Student: The target is a nucleotidyltransferase family protein from Glycomyces: MAVDRSAAYDGVLLYKLVWRLVRDHRFDPNDFVLVGSARLWLEGIVGRLADIDIVARNETWERAQKIAHNYLHNGTYSGENTGAPVVQLYGKRIDVCPSWVGDRFDADELIDHADVISGLRHMSVADVVAYKRKLGRPKDRQDLARIRSRTAGLAITELPDRRPALSVPG

The starting design is a 69-residue minibinder: LEGKTVEDADKLSPRERLEVLKYMDDPFSDEEIIQIFDEGPESELFKEAKKVFQRAMIRYLEKKERERR

Modelled complex:
């Protein structure tokens, strides 16, 4: 039995929590970026989003650390894939860290490269591909295969030189 | 519109669902949102969240219809 009735709502509730961090804890949207699988969920490349990862800088990172010791939040941990501190919020639904994949992906660069979608900065697909290639875990290879499959369907009709008018196949 | 909102929600892309979020009431505490994730789709609180989202989607669809005129 497929349990995808939550697919309509689970990502939405996670994004609502992000907006609460902005509203209630003054996370500055100019100083954080959603990283990891959130962008793949937005593009329809993966069907579920279990949590949201955020890279934050400046005051926003400091605020995340301060609220981590609140009763509703989980605290600060060492990131399995990054080695950097990770603040876990809202029962581990939102993770906040100061950099991505160790120090390989600096917050300033991620934010500068980010796409703004619905008012929030999201890691570019190119940067998602880059970090997954670097980590190379089984799930990263699976995600890379999904990205290739999605873009291969698009790339067949989108060549870099020019785009001819595509007629209806008959 | 009312009879088709559940089916229309299943058809919305994630990007479209984020636009619906802009019309969504915010009646839940942080504790209640965490509880929704912990208890999952069979809980009464999850069912309430679904109704809040469905109302937001009706507002979204009504706005889209006005923009087409």

Where do they meet?

Tutor: Every structure and outcome here is a computational prediction, with no assay behind it. The binder's second, third and fourth helices and a connecting loop lie against a largely helical site. The target offers nonpolar side chains at Y9, V12, L13, L14, L17 and L42, positive charges at K16, R20, R23 and R93, and polar groups at Y90 and S118. Each mutant is compared with the baseline, the best design so far.

Student: What does F37->M do, in the binder's third helix?

Tutor: It is predicted to stabilize the complex and becomes the baseline. Methionine keeps phenylalanine's contacts with target L13, L14 and R93, while binder I33 and I36 now reach target L13. A flexible side chain may let the helix settle closer than a rigid ring does.

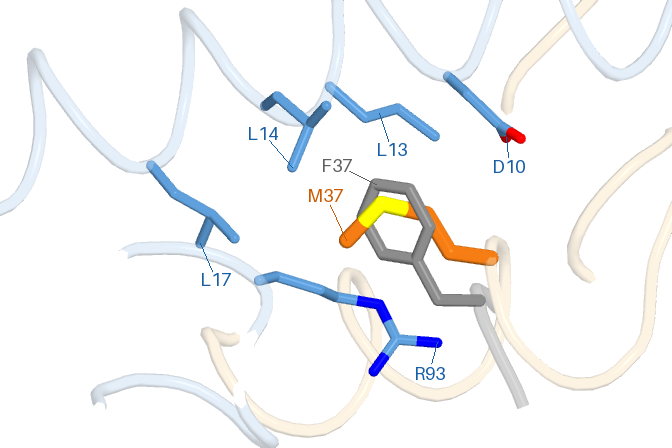
F37->M beside target L13, L14 and R93, with the old side chain gray, the new one orange and target residues blue. The close-ups each come from a single predicted structure, whose polar contacts are dashed; the text goes by what most predictions agree on, which may be fewer bonds.

Student: And R15->S + M24->E + M37->H?

Tutor: The score is about level, so the baseline stays. In the second helix, S15 gives up a salt bridge to target E43 but escapes the like charge of target R39. Loop residue E24 only grazes target K16. H37 keeps methionine's partners and hydrogen-bonds to target R93 and the backbone of target L49. Gains and losses may cancel.

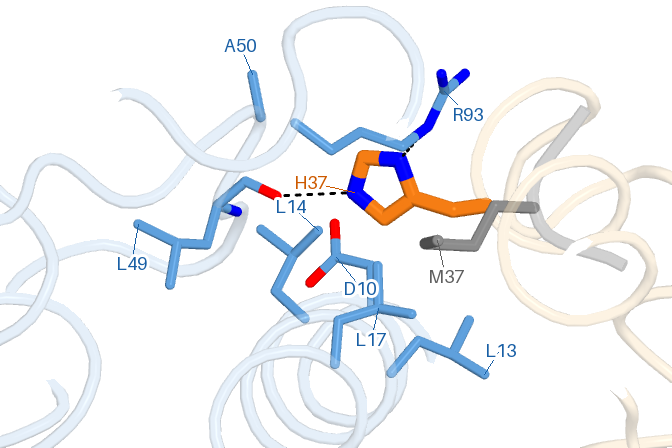
M37->H among target residues including L13, L14, L49 and R93.

Student: What about E19->D + D25->P + S29->T?

Tutor: That mutant is expected to be a weaker binder. D19, in the second helix, keeps the hydrogen bond to target S118. Loop positions 25 and 29 only brush target K16 and R20, before and after. Binder D10 loses a salt bridge to target R5, but the contacts identify no clear culprit.

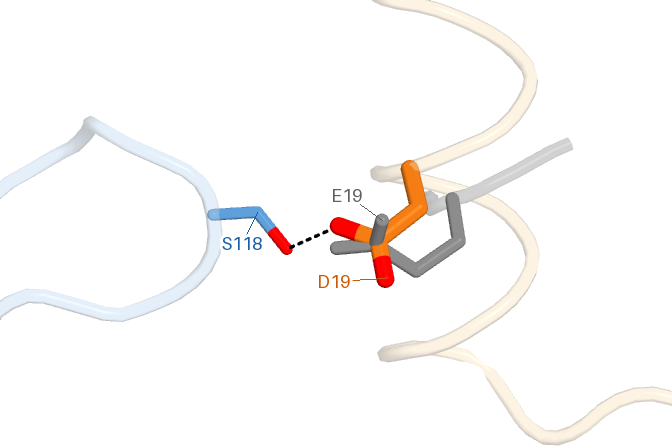
E19->D beside target S118.

Student: Suppose S29->T comes alone.

Tutor: No real change is predicted. Threonine, like serine, hardly meets target R20, so its extra methyl seems to have little to do. The bridge from binder D10 to target R5 disappears here too, suggesting it matters little.

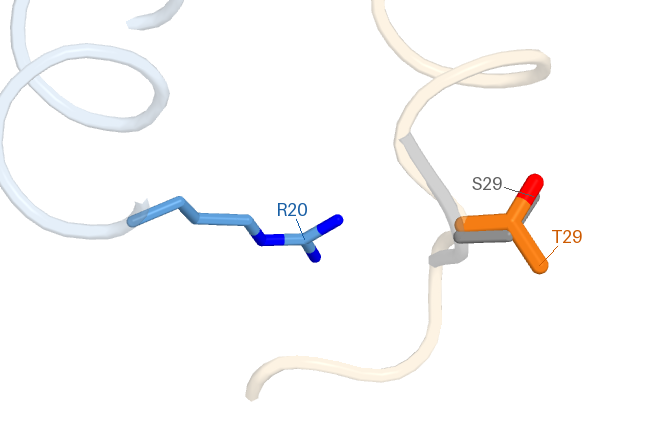
S29->T near target R20.

Student: How does E19->H + I33->V + M37->L fare?

Tutor: It is inferior by the score. H19 loses the hydrogen bond to target S118. In the third helix, the shorter V33 leaves target L13 and K16, keeping L17 and gaining R20, while the branched L37 loses target L14. Thinner nonpolar packing could be responsible, but the three effects cannot be separated.

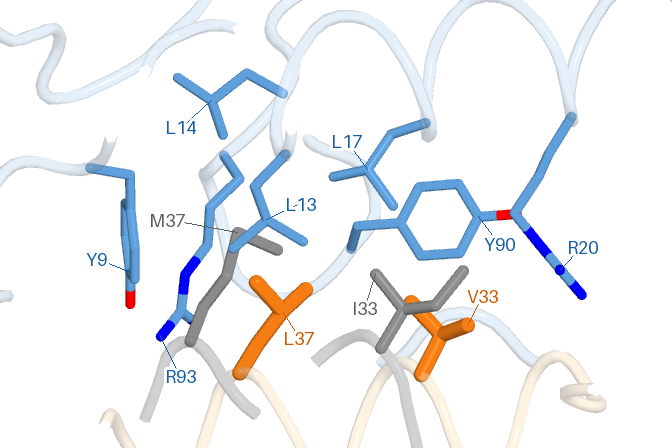
M37->L and I33->V with target L13, L14, L17, R20 and R93.

Student: What happens with M24->Y in the loop?

Tutor: It is expected to hurt. Methionine only skims target V12, whereas tyrosine rests against target K16. However, binder D26 loses its salt bridge to target R23, and binder I33 leaves target L13. In this setting, the ring may shift its neighbors.

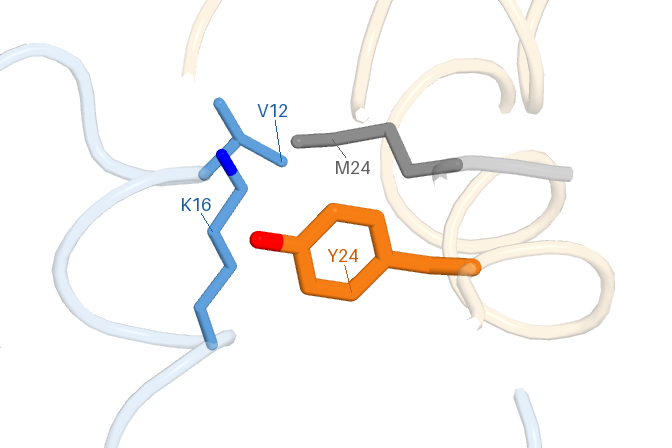
M24->Y with target V12 and K16.

Student: And E31->L, in the third helix?

Tutor: The score hardly moves. Both side chains lie against target L72, and making that contact fully nonpolar brings no evident benefit, perhaps because it is peripheral.

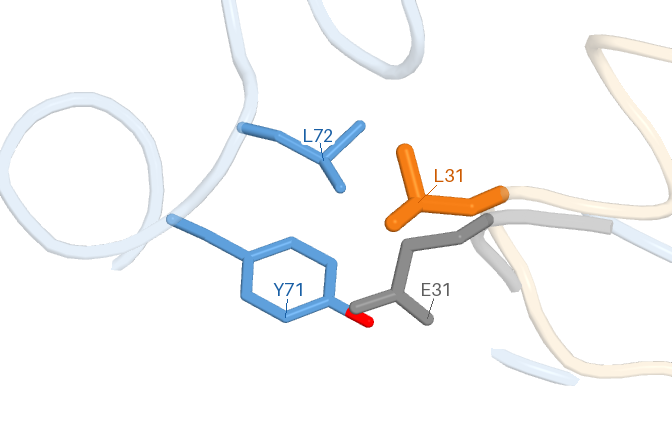
E31->L beside target Y71 and L72.

Student: What does F53->W do in the fourth helix?

Tutor: It is predicted to destabilize the complex. Phenylalanine sits on target Y9 and V12, but tryptophan meets target L13 and K16 instead, and binder I33 and I36 lose target L13. The larger ring appears to disturb the fit.

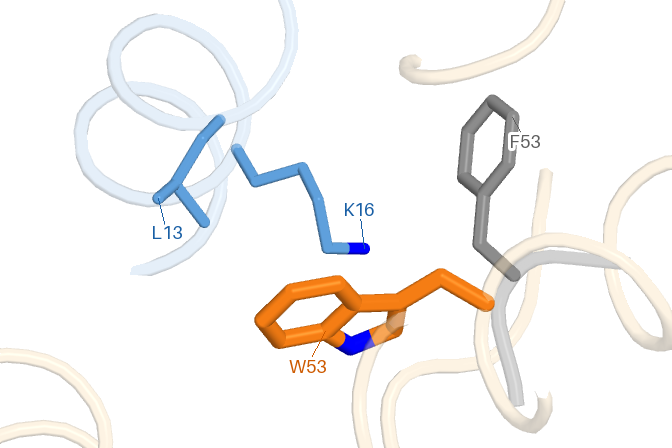
F53->W with target L13 and K16, the old binder laid onto the new pose.

Student: How about L21->V + S29->M + I36->V?

Tutor: The expectation is a weaker binder. In the second helix, V21 keeps target K16 but trades Y15 for V12. M29 still scarcely reaches target R20, and V36, in the third helix, retains target L13. Shortening two nonpolar side chains may loosen the packing, though neither is tested alone.

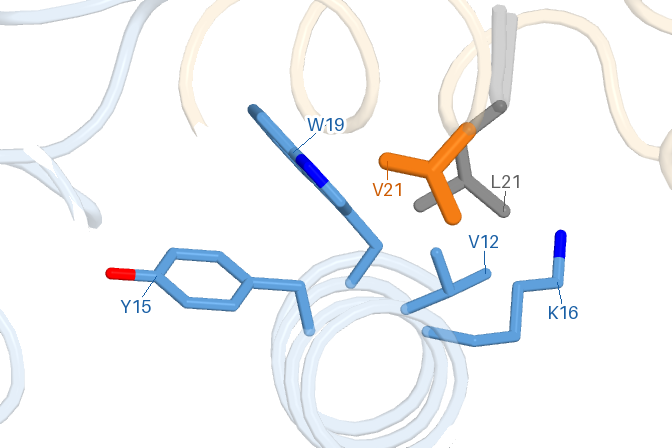
L21->V among target V12, Y15, K16 and W19.

Student: And A49->S, in the fourth helix?

Tutor: This is superior by the score and becomes the baseline, alongside M37. Alanine has no lasting target contact. Serine touches target Y9 and hydrogen-bonds to it, with a backbone hydrogen bond as well, and binder M37 gains target L17. A small hydroxyl group plausibly suits this spot because it adds a polar link with little bulk.

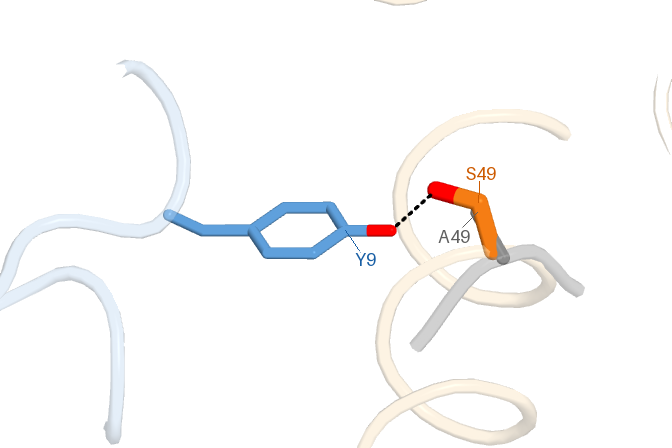
A49->S beside target Y9.

Student: What does E19->D do by itself?

Tutor: It is expected to make little difference and is not kept. The shorter acid still hydrogen-bonds to target S118, so either length seems adequate.

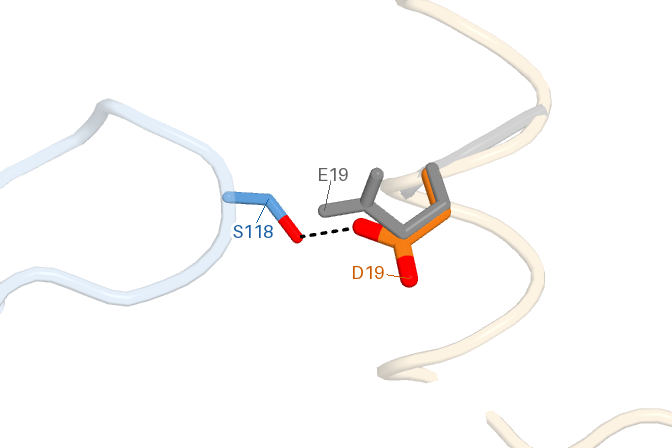
E19->D with target S118.

Student: And S29->T on this baseline?

Tutor: Again the score is essentially unchanged. Either small polar side chain makes only glancing contact with target R20.

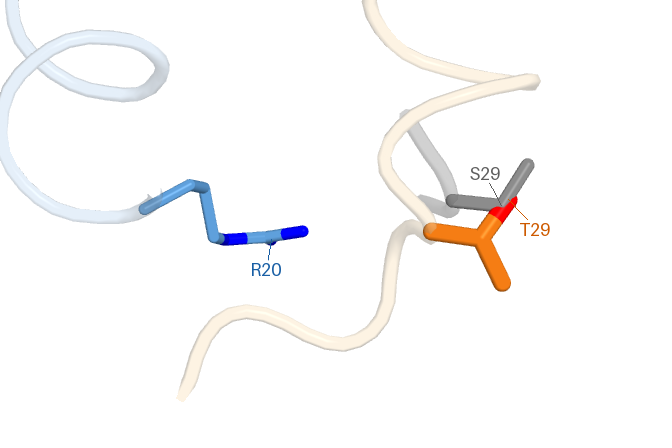
S29->T beside target R20.

Student: What about E19->D + M24->Y + D25->P?

Tutor: Together they are expected to help, and all three join the baseline. D19 keeps its bond to target S118, and position 24 has no steady partner before or after. P25 packs against target R23, where aspartate had no stable contact. Binder L18 gains target I117, and binder K50 gains a backbone hydrogen bond to target Y9. Binder D26 and D30 lose salt bridges to target R20, though D26 gains a backbone hydrogen bond there.

Proline may stiffen the loop in a useful shape, but no replacement can take sole credit. Both loop replacements appear in inferior mutants on the earlier baseline, so context seems to matter.

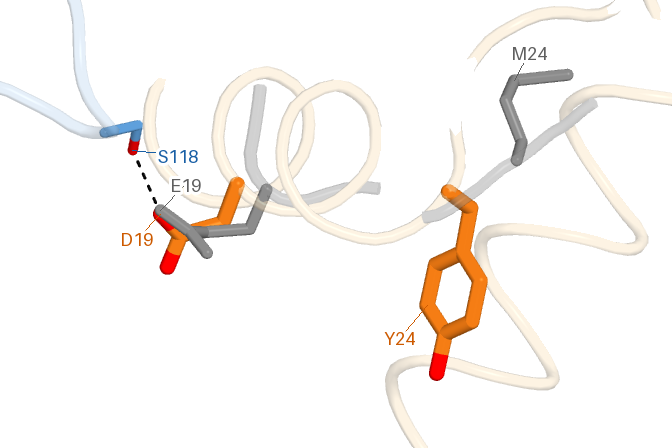
E19->D and M24->Y, with target S118.

Student: How does K22->L fare, in the second helix?

Tutor: It is inferior by the score. Both residues lie against target W19 and S118, although binder K50 loses its backbone bond to target Y9. The local contacts do not explain the result. Possibly lysine's charged tip suits a partly exposed position better.

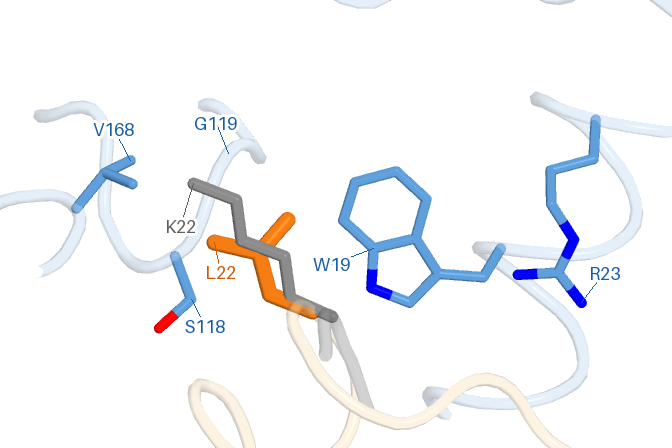
K22->L near target W19, R23 and S118.

Student: And F53->W on the present baseline?

Tutor: It is expected to be a much weaker binder. Tryptophan keeps target Y9 and V12 this time, but binder D26 and K50 lose their backbone bonds to target R20 and Y9, and binder I33 leaves target K16. Both tryptophan mutants suggest that extra bulk here unsettles other contacts.

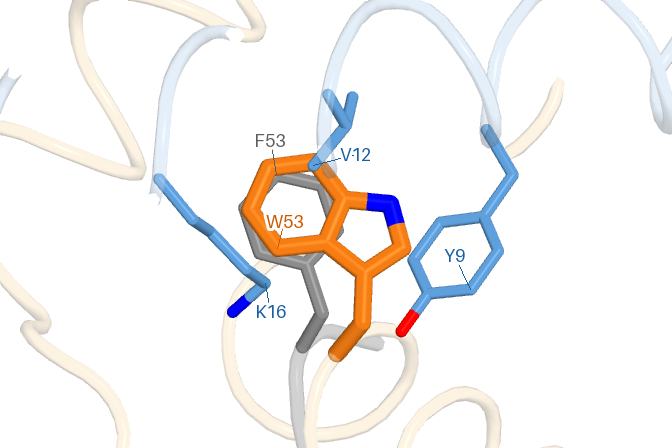
F53->W with target Y9, V12 and K16.

Student: What does I34->V do in the third helix?

Tutor: Its predicted effect is negligible, so I34 stays. Valine still packs against target Y90, and the missing carbon seems dispensable.

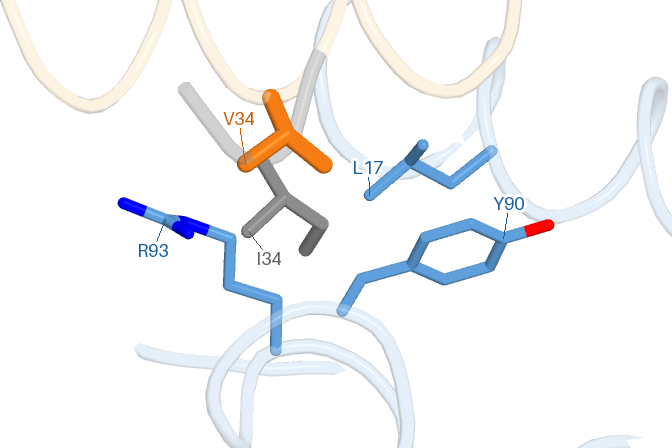
I34->V with target L17, Y90 and R93.

Student: Which design comes out best overall?

Tutor: The one carrying E19->D + M24->Y + D25->P + F37->M + A49->S. It is far superior to the start by the score, with a confidently predicted interface. Its sequence is: LEGKTVEDADKLSPRERLDVLKYYPDPFSDEEIIQIMDEGPESELFKESKKVFQRAMIRYLEKKERERR

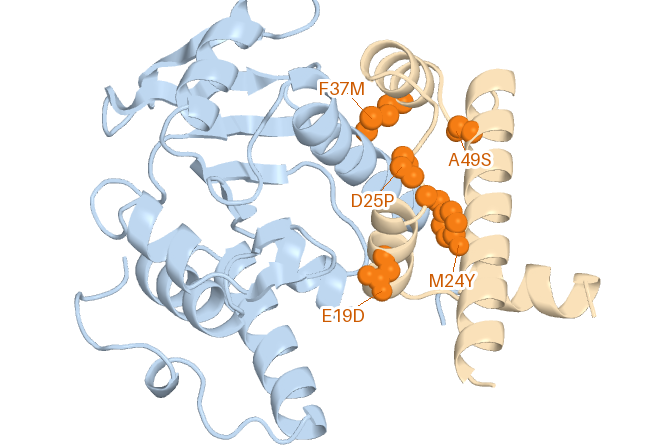
The whole final complex, with the target pale blue, the binder pale orange and side chains that differ from the start as orange spheres.

Student: So what does this target want from a binder?

Tutor: The predictions favor a closely fitted nonpolar center. Binder I33, I36 and M37 cover target L13, L14 and L17, with methionine preferred over phenylalanine at 37. Binder L18 and L21 pack around target Y15. Target Y9 is met by binder F46 and F53, and favors a small hydrogen-bonding serine at binder position 49.

Around that center, the predictions keep an acid at binder position 19 for target S118, and salt bridges from binder R15, D26 and D38 to target E43, K16 and R93. Binder Y24 and P25 are favored only in combination, while positions 29, 31 and 34 tolerate the single replacements tried.

Above all, the predictions argue against tryptophan at binder position 53. They also disfavor leucine at 22 and, less certainly, combinations that shorten binder L21, I33 or I36.